# Designing a minibinder for a DUF6966 domain-containing protein

Target, a DUF6966 domain-containing protein from Actinomycetes: MASDPIGELATDIDALLALFERVDEQHWARWARAVRTDIANGDAHCLSRILGVYGGPGSFNDLVIHPMNGHAVNPDDVANANQQLDSLRTRIHQTACDFQHQLRG

Starting binder: VRLVLEFEKGGTEKVLEATEEMFEILARDLGYEGNTSLTEEEIAEIRRTLSEIEEMAERLDEVDEEAMSRFHGMIVAALYRRVMRYLRAQ

Computed backbone of the complex, before any changes:
Amino acid sequence: MASDPIGELATDIDALLALFERVDEQHWARWARAVRTDIANGDAHCLSRILGVYGGPGSFNDLVIHPMNGHAVNPDDVANANQQLDSLRTRIHQTACDFQHQLRG
Amino acid sequence: VRLVLEFEKGGTEKVLEATEEMFEILARDLGYEGNTSLTEEEIAEIRRTLSEIEEMAERLDEVDEEAMSRFHGMIVAALYRRVMRYLRAQ
Repeated sequence: MASDPIGELATDIDALLALFERVDEQHWARWARAVRTDIANGDAHCLSRILGVYGGPGSFNDLVIHPMNGHAVNPDDVANANQQLDSLRTRIHQTACDFQHQLRG
Repeated sequence: VRLVLEFEKGGTEKVLEATEEMFEILARDLGYEGNTSLTEEEIAEIRRTLSEIEEMAERLDEVDEEAMSRFHGMIVAALYRRVMRYLRAQ
């Protein structure tokens, strides 16, 4: 159970933003920067902005890092980049869901 | 986006061809050694989705390039998930 969910989100969003900048993922980098701004302002809207992109077709869940999607990543690095993305995407979702549940309680 | 260009060149059959080529590339880069042929369900879904895009294009007298770009992203994501399901079962 997270003892500092906002701090954990900030850390994971920063790591995600660094990944997106490294592979030139501009769309989701803009989103990550907006989330980071919400966190810095103490704005609980960050949870809505985060959870709102976890959905069906075309959502954040469909992002795959690969040159065929325009990413600046060598073929040899595709597996590692997506492993990092998968880990961060899952952890951010879990932390945001748990925190939202705490706030409702 | 590749699938937009292939659709304009030869419709659904070119898209199916290009999708299998994209699958081979993605599979190689992820270390997937399984079958890269599309399943009957995948083919049917691609045909259905392209038919919907084609109907809208006829109504608007132009191809909706954003719909095709979303389709391209959805296809890559579906192929990625099939690869990852296989690799996790190893």

However plausible they seem, all structures and binding effects here are computed predictions, not measurements.

## Binder helix 3 and strand 2

Is mutating the binder from H to Q at position 72 and M to R at position 74 likely to harm binding? No, it is likely beneficial, and the pair becomes the baseline. In helix 3, the binder's H72 hydrogen-bonds to the target's N69, whereas Q72 only grazes the target's M68. Position 74 rests on the target's P57 with either side chain. Arginine may suit the nearby acidic D62 of the target, but neither mutation can be credited separately.

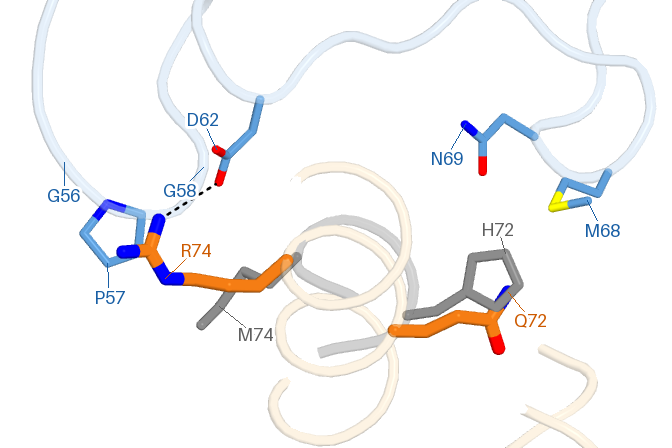
H to Q at position 72 and M to R at position 74 near target P57, D62, M68 and N69, with old side chains gray, new ones orange and target residues blue. Throughout, dashed lines are the polar contacts of just the one model drawn; the text counts only contacts that most of the models share.

With V to S at position 15 and S to T at position 69, is predicted binding tightened or loosened? Loosened, by the look of it, so the baseline stays. Neither binder position, in strand 2 and helix 3 respectively, holds a steady contact with the target before or after. The contacts do not explain the loss.

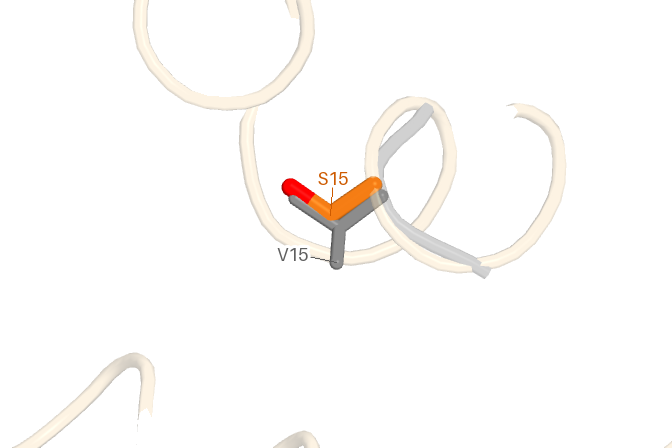
V to S at position 15, with no target residue close enough to draw.

## Where helices 1 and 3 meet the target's loops

Assume I to L at position 25 and L to V at position 30 were introduced. Is binding predicted to drop? Yes, sharply, and both are discarded. In binder helix 1, I25 packs against the target's M68 and L30 against its A79. The new L25 merely brushes target H66 and M68, while the shorter V30 skims target V78 and A79. Both replacements are still hydrophobic, which suggests that shape and reach matter at one or both sites.

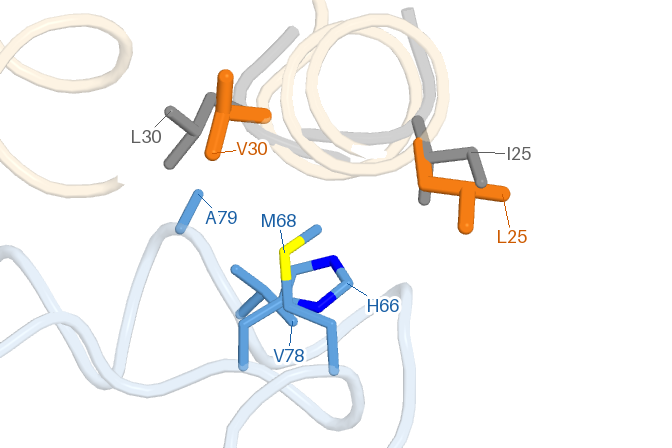
I to L at position 25 and L to V at position 30, with target H66, M68, V78 and A79.

Should I expect D to V at position 29 and G to R at position 73 to leave binding intact, or change it? Expect a large change for the worse; the baseline stands. The binder's D29 hydrogen-bonds to the target's H66 and lies against its H66, P75 and V78. The binder's G73 just reaches target D62. The variant cannot be placed on the target with confidence. Valine cannot make that side-chain hydrogen bond, and arginine adds bulk where there was none, so either could be responsible.

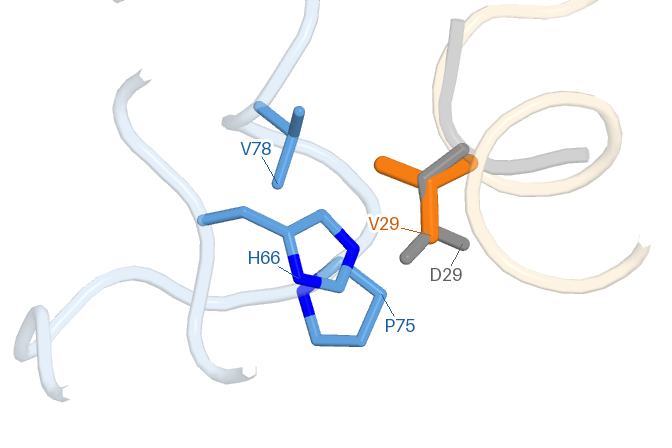
D to V at position 29, laid onto the earlier design's pose, with target H66, P75 and V78.

Is predicted binding preserved in the variant with R to I at position 74 and A to R at position 77? No, it is greatly reduced, and this round is set aside. In the baseline, binder R74 leans on target P57, and binder A77 sits against target D62. No reliable binding arrangement emerges for the variant. An arginine beside an aspartate sounds attractive, but a site that fits alanine may lack the room. The isoleucine may also contribute.

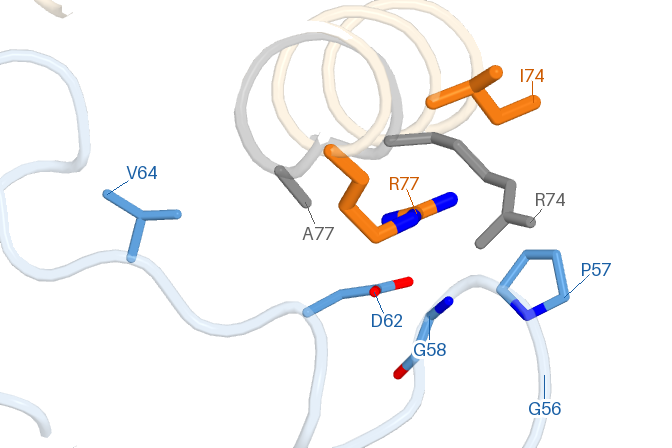
R to I at position 74 and A to R at position 77, with target P57, G58, D62 and V64.

What consequence do L to T at position 26 and A to R at position 77 have for predicted binding? It becomes much weaker, so neither is kept. The binder's L26 normally packs against the target's H66, and threonine offers less reach and less nonpolar surface. Again the modelled placement is too uncertain to read new contacts. Two large losses now share R77, which strengthens the suspicion of crowding at target D62 without isolating it.

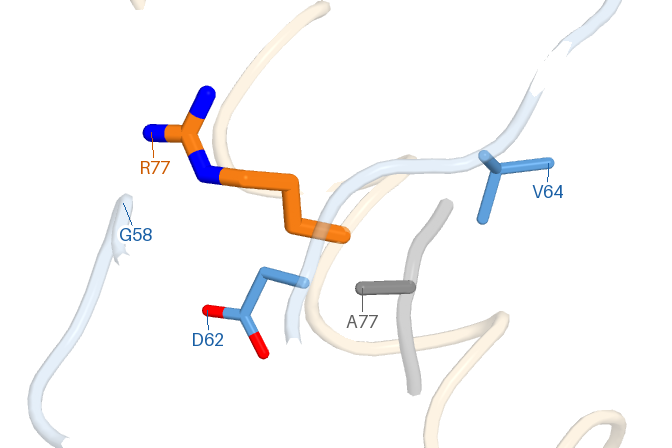
A to R at position 77, with target G58, D62 and V64.

Are I to N at position 25 and R to N at position 74 likely to harm binding? Yes, they are likely harmful, and the baseline is unchanged. Binder N25 gives up isoleucine's packing on target M68 and only grazes target H66. Binder N74 trades packing on target P57 for faint contacts with P57, G58 and D62. The binder's L26 picks up M68, apparently without making up the loss. Short polar side chains probably cover methionine and proline poorly.

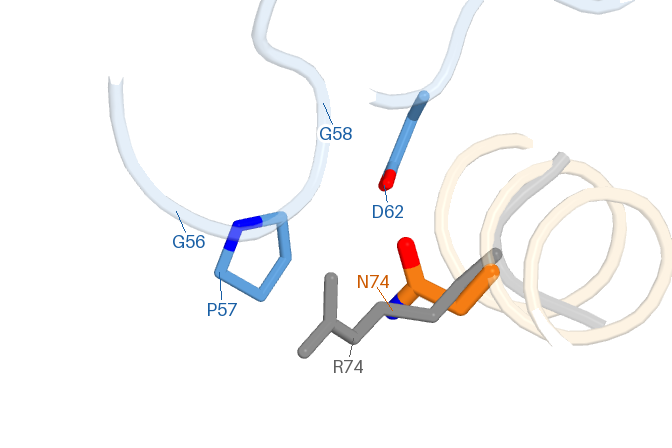
R to N at position 74, with target P57, G58 and D62.

## In and around the contact surface

With A to E at position 44, is predicted binding tightened or loosened? Seemingly neither, and the mutation is not adopted. This position in binder helix 2 has no steady target contact as alanine or as glutamate, so the added charge presumably has nothing on the target to act on.

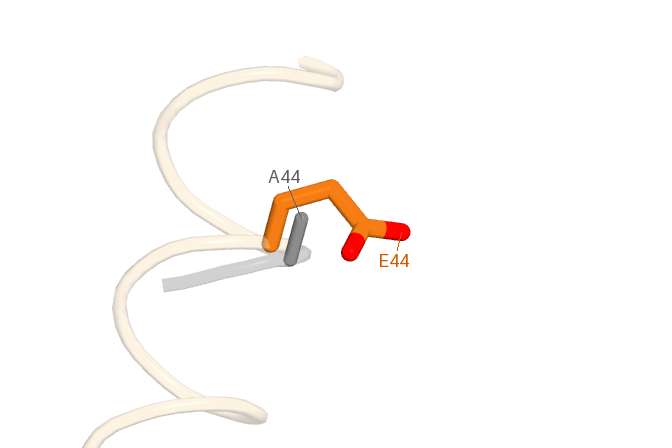
A to E at position 44, with no target residue near enough to show.

Assume D to Y at position 29 and R to Y at position 81 were introduced. Is binding predicted to drop? Yes, steeply, so the baseline holds. The mutations replace two polar partners at once: binder D29, hydrogen-bonded to target H66, and binder R81, salt-bridged to target D62. The variant has no trustworthy position on the target. Tyrosine is far bulkier than aspartate and lacks arginine's charge, so it plausibly suits neither site, though their shares of the loss are unknown.

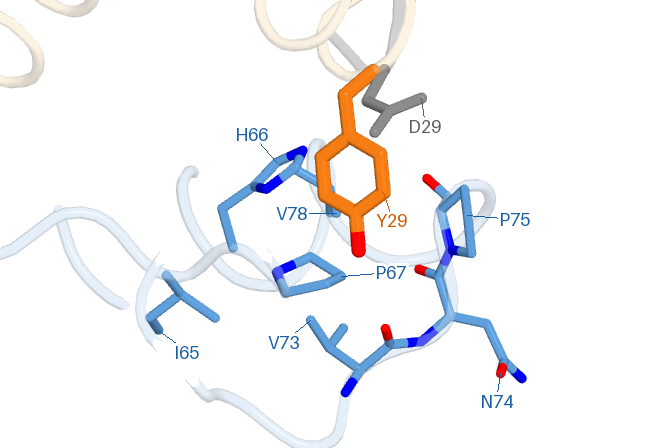
D to Y at position 29, laid onto the earlier design's pose, with target residues including H66, P75 and V78.

Should I expect R to M at position 70 to leave binding intact, or change it? Expect it to stay about intact; the baseline keeps arginine. In binder helix 3, R70 has no steady target contact at this stage, and M70 makes only glancing contact with target P57 and G58. So little seems to be lost or gained.

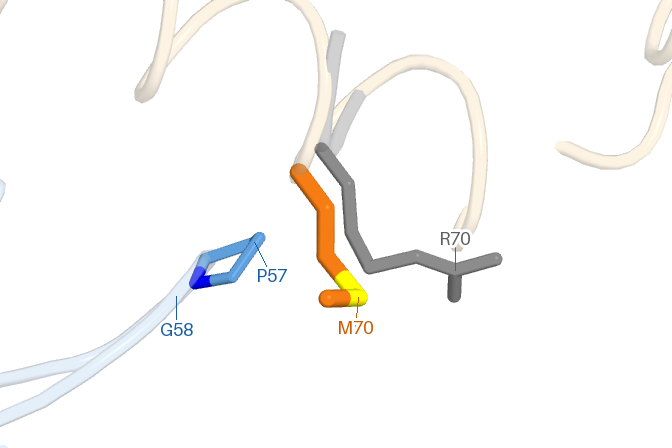
R to M at position 70, with target P57 and G58.

Is predicted binding preserved in the variant with V to S at position 15 and R to I at position 82? Preserved and improved, and both mutations enter the baseline. Neither binder position contacts the target steadily, before or after, so the effect appears indirect. Elsewhere, binder Q72 gains a hydrogen bond to the backbone of target M68, and binder V76 packs against target N69. The binder also loses I25's packing on target M68, D29's packing on target H66 and R88's salt bridge to target D86. Since S15 appeared in an earlier losing pair, I82 is the tempting explanation, but neither is tested alone.

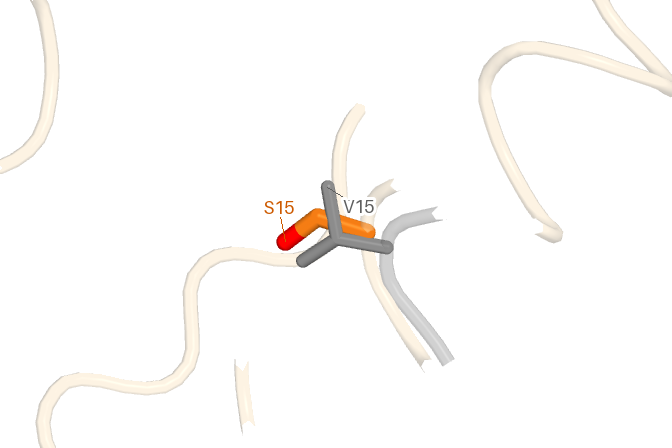
V to S at position 15, with no target residue within drawing distance.

What consequence do E to R at position 6 and Q to H at position 72 have for predicted binding? Essentially none, and the baseline is retained. Position 6, in binder strand 1, makes no steady target contact either way. Binder H72 forms the same hydrogen bond to the target's M68 backbone as Q72, suggesting that either donor serves. Other changes seem to cancel: binder I25, D29 and M56 gain packing on target M68, H66 and P57 respectively, while binder M22 and L30 lose it on target M68 and A79.

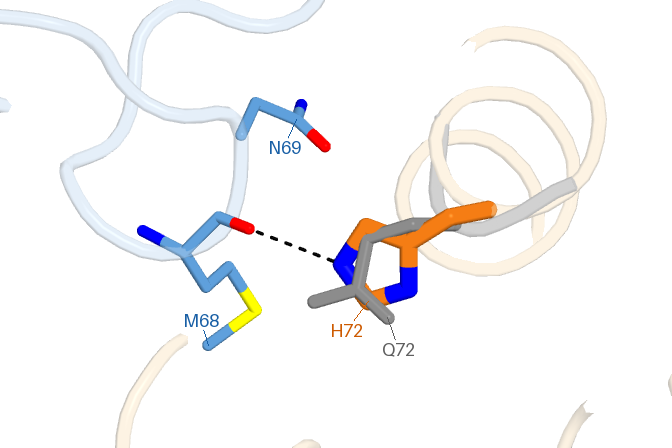
Q to H at position 72, with target M68 and N69.

Is I to V at position 25 likely to harm binding? No, it is likely neutral, and isoleucine stays. In the current baseline, binder I25 only brushes target H66, and valine does the same. Trimming one carbon probably costs little when the side chain is so lightly engaged.

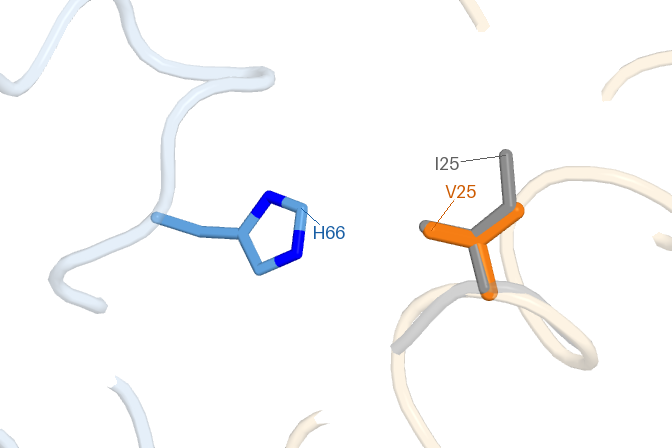
I to V at position 25, with target H66.

## Helix 3 along the target's P57, D62 and D86

With L to A at position 26 and R to K at position 81, is predicted binding tightened or loosened? Greatly loosened, by the look of it, and both are rejected. Binder L26 packs against target H66 and M68, while binder R81 forms the salt bridge with target D62. The variant yields no dependable pose. Alanine removes most of the leucine's packing surface. Lysine keeps the charge but lacks arginine's reach and paired hydrogen bonds. Either change could account for the result.

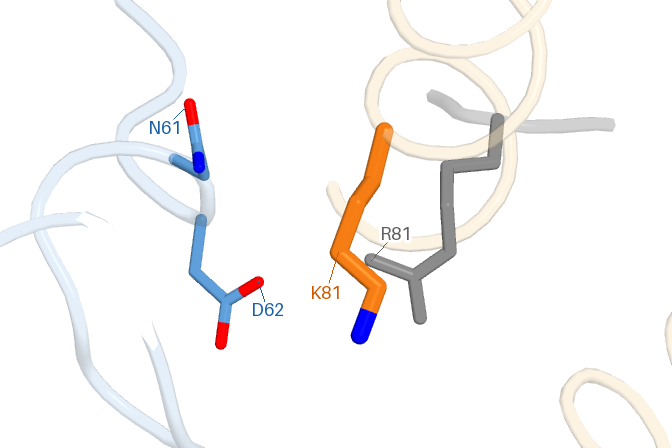
R to K at position 81, with target N61 and D62.

Assume V to A at position 1 and Y to N at position 80 were introduced. Is binding predicted to drop? Yes, it is, and the baseline remains. Binder position 1 loses only a faint touch on target M68. Binder Y80 packs against target V64 and N82 and hydrogen-bonds to target D86, whereas N80 keeps V64 and bonds to target N69 instead.

The binder also shifts. Its L30 moves from target A79 to V64 and N82, its D29 swaps packing on target P75 for H66, and its Q72 loses the backbone bond to target M68. The likelier cause is that asparagine cannot span the distance tyrosine does.

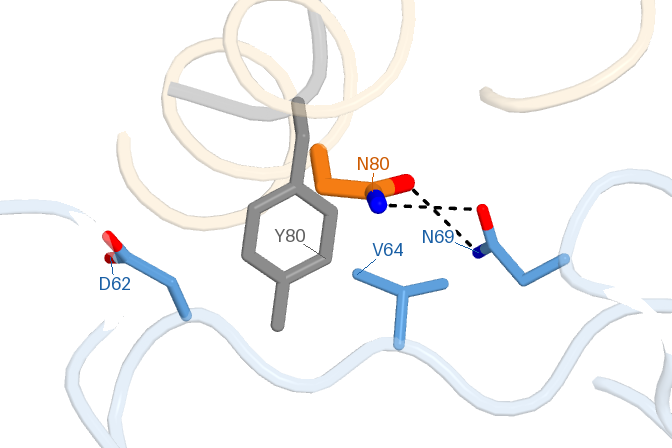
Y to N at position 80, with the old binder laid onto the new pose and target D62, V64 and N69 drawn.

Should I expect R to M at position 74 to leave binding intact, or change it? Expect a change for the better; this return to the starting residue joins the baseline. Binder R74 by now both packs on target P57 and forms a salt bridge with target D62. Methionine gives up the bridge but covers target P57 and G58.

Around it, binder M56 gains packing on P57, binder R70 hydrogen-bonds to the P57 backbone, and binder E66 hydrogen-bonds to target H27, although binder V76 loses its packing on target M68. A flexible nonpolar chain seems to fit this loop better than a charged one. The first round's gain therefore need not have come from arginine.

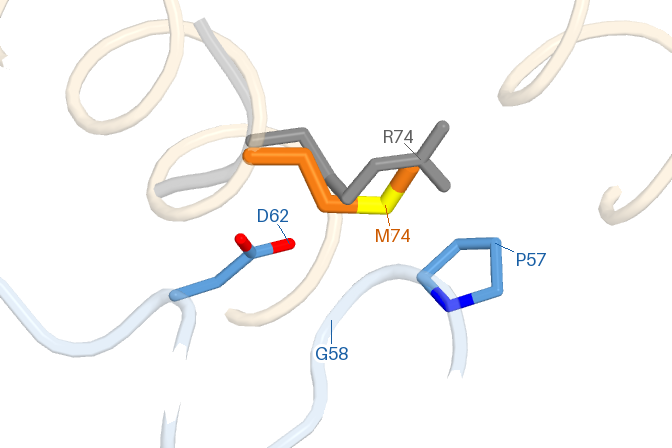
R to M at position 74, with target P57, G58 and D62.

Is predicted binding preserved in the variant with M to E at position 56 and G to R at position 73? No, it is reduced, and neither mutation is carried forward. In binder helix 2, M56 packs against target P57, but E56 makes no steady contact. Binder G73 lightly touches target D62 and N69, and R73 packs against N69. Meanwhile the binder loses E66's bond to target H27, along with R70's bond to and M74's packing on target P57. Removing a nonpolar neighbour of the proline, or wedging in arginine, may unsettle this whole patch.

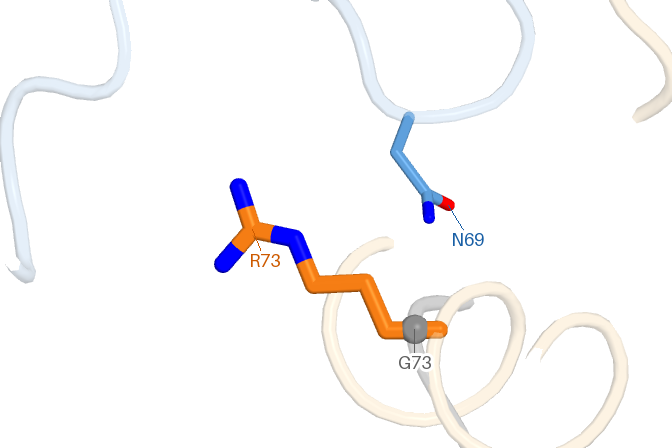
G to R at position 73, with target N69.

## What this target wants

The best design overall: VRLVLEFEKGGTEKSLEATEEMFEILARDLGYEGNTSLTEEEIAEIRRTLSEIEEMAERLDEVDEEAMSRFQGMIVAALYRIVMRYLRAQ

It differs from the start by V to S at position 15, H to Q at position 72 and R to I at position 82. Its interface is modelled with confidence, and its predicted binding is far better than the starting design's.

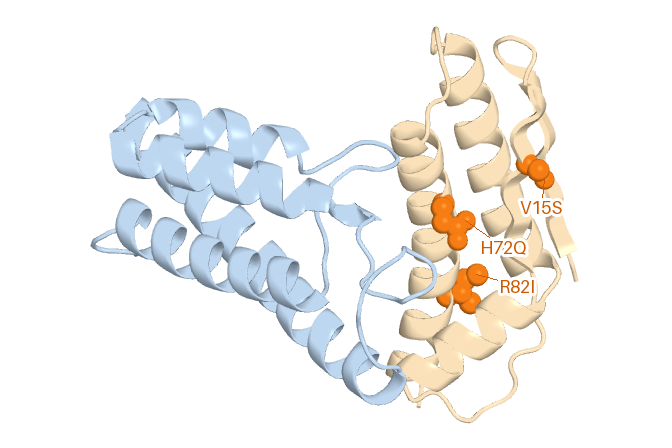
The whole final complex, with the target pale blue, the binder pale orange and side chains that differ from the start as orange spheres.

On binder helix 1, the predictions favor nonpolar M22, I25 and L26 against the target's H66 and M68, with valine tolerated at position 25. They also favor D29 for its hydrogen bond to target H66, and the reach of L30 toward target V78.

On binder helix 3, they favor a hydrogen-bond donor at position 72 for the target's M68 backbone, nonpolar V76 against target V64 and N69, and small residues at positions 73 and 77. The long aromatic Y80 reaches target D86, and R81 supplies the positive charge for target D62. Around the target's P57, they favor the binder's flexible, nonpolar M74 and M56, supported by hydrogen bonds from binder R70 to that proline's backbone and from binder E66 to target H27.

The predictions argue against arginine at binder positions 73 and 77, against shortening L26, L30 or Y80, against short polar residues at 25, 56 or 74, and against replacing D29 or R81. These warnings come from paired mutations, so each is an inference. The clearest single lesson is at position 74, where the predictions favor nonpolar coverage of the target's P57 and G58 over an extra salt bridge.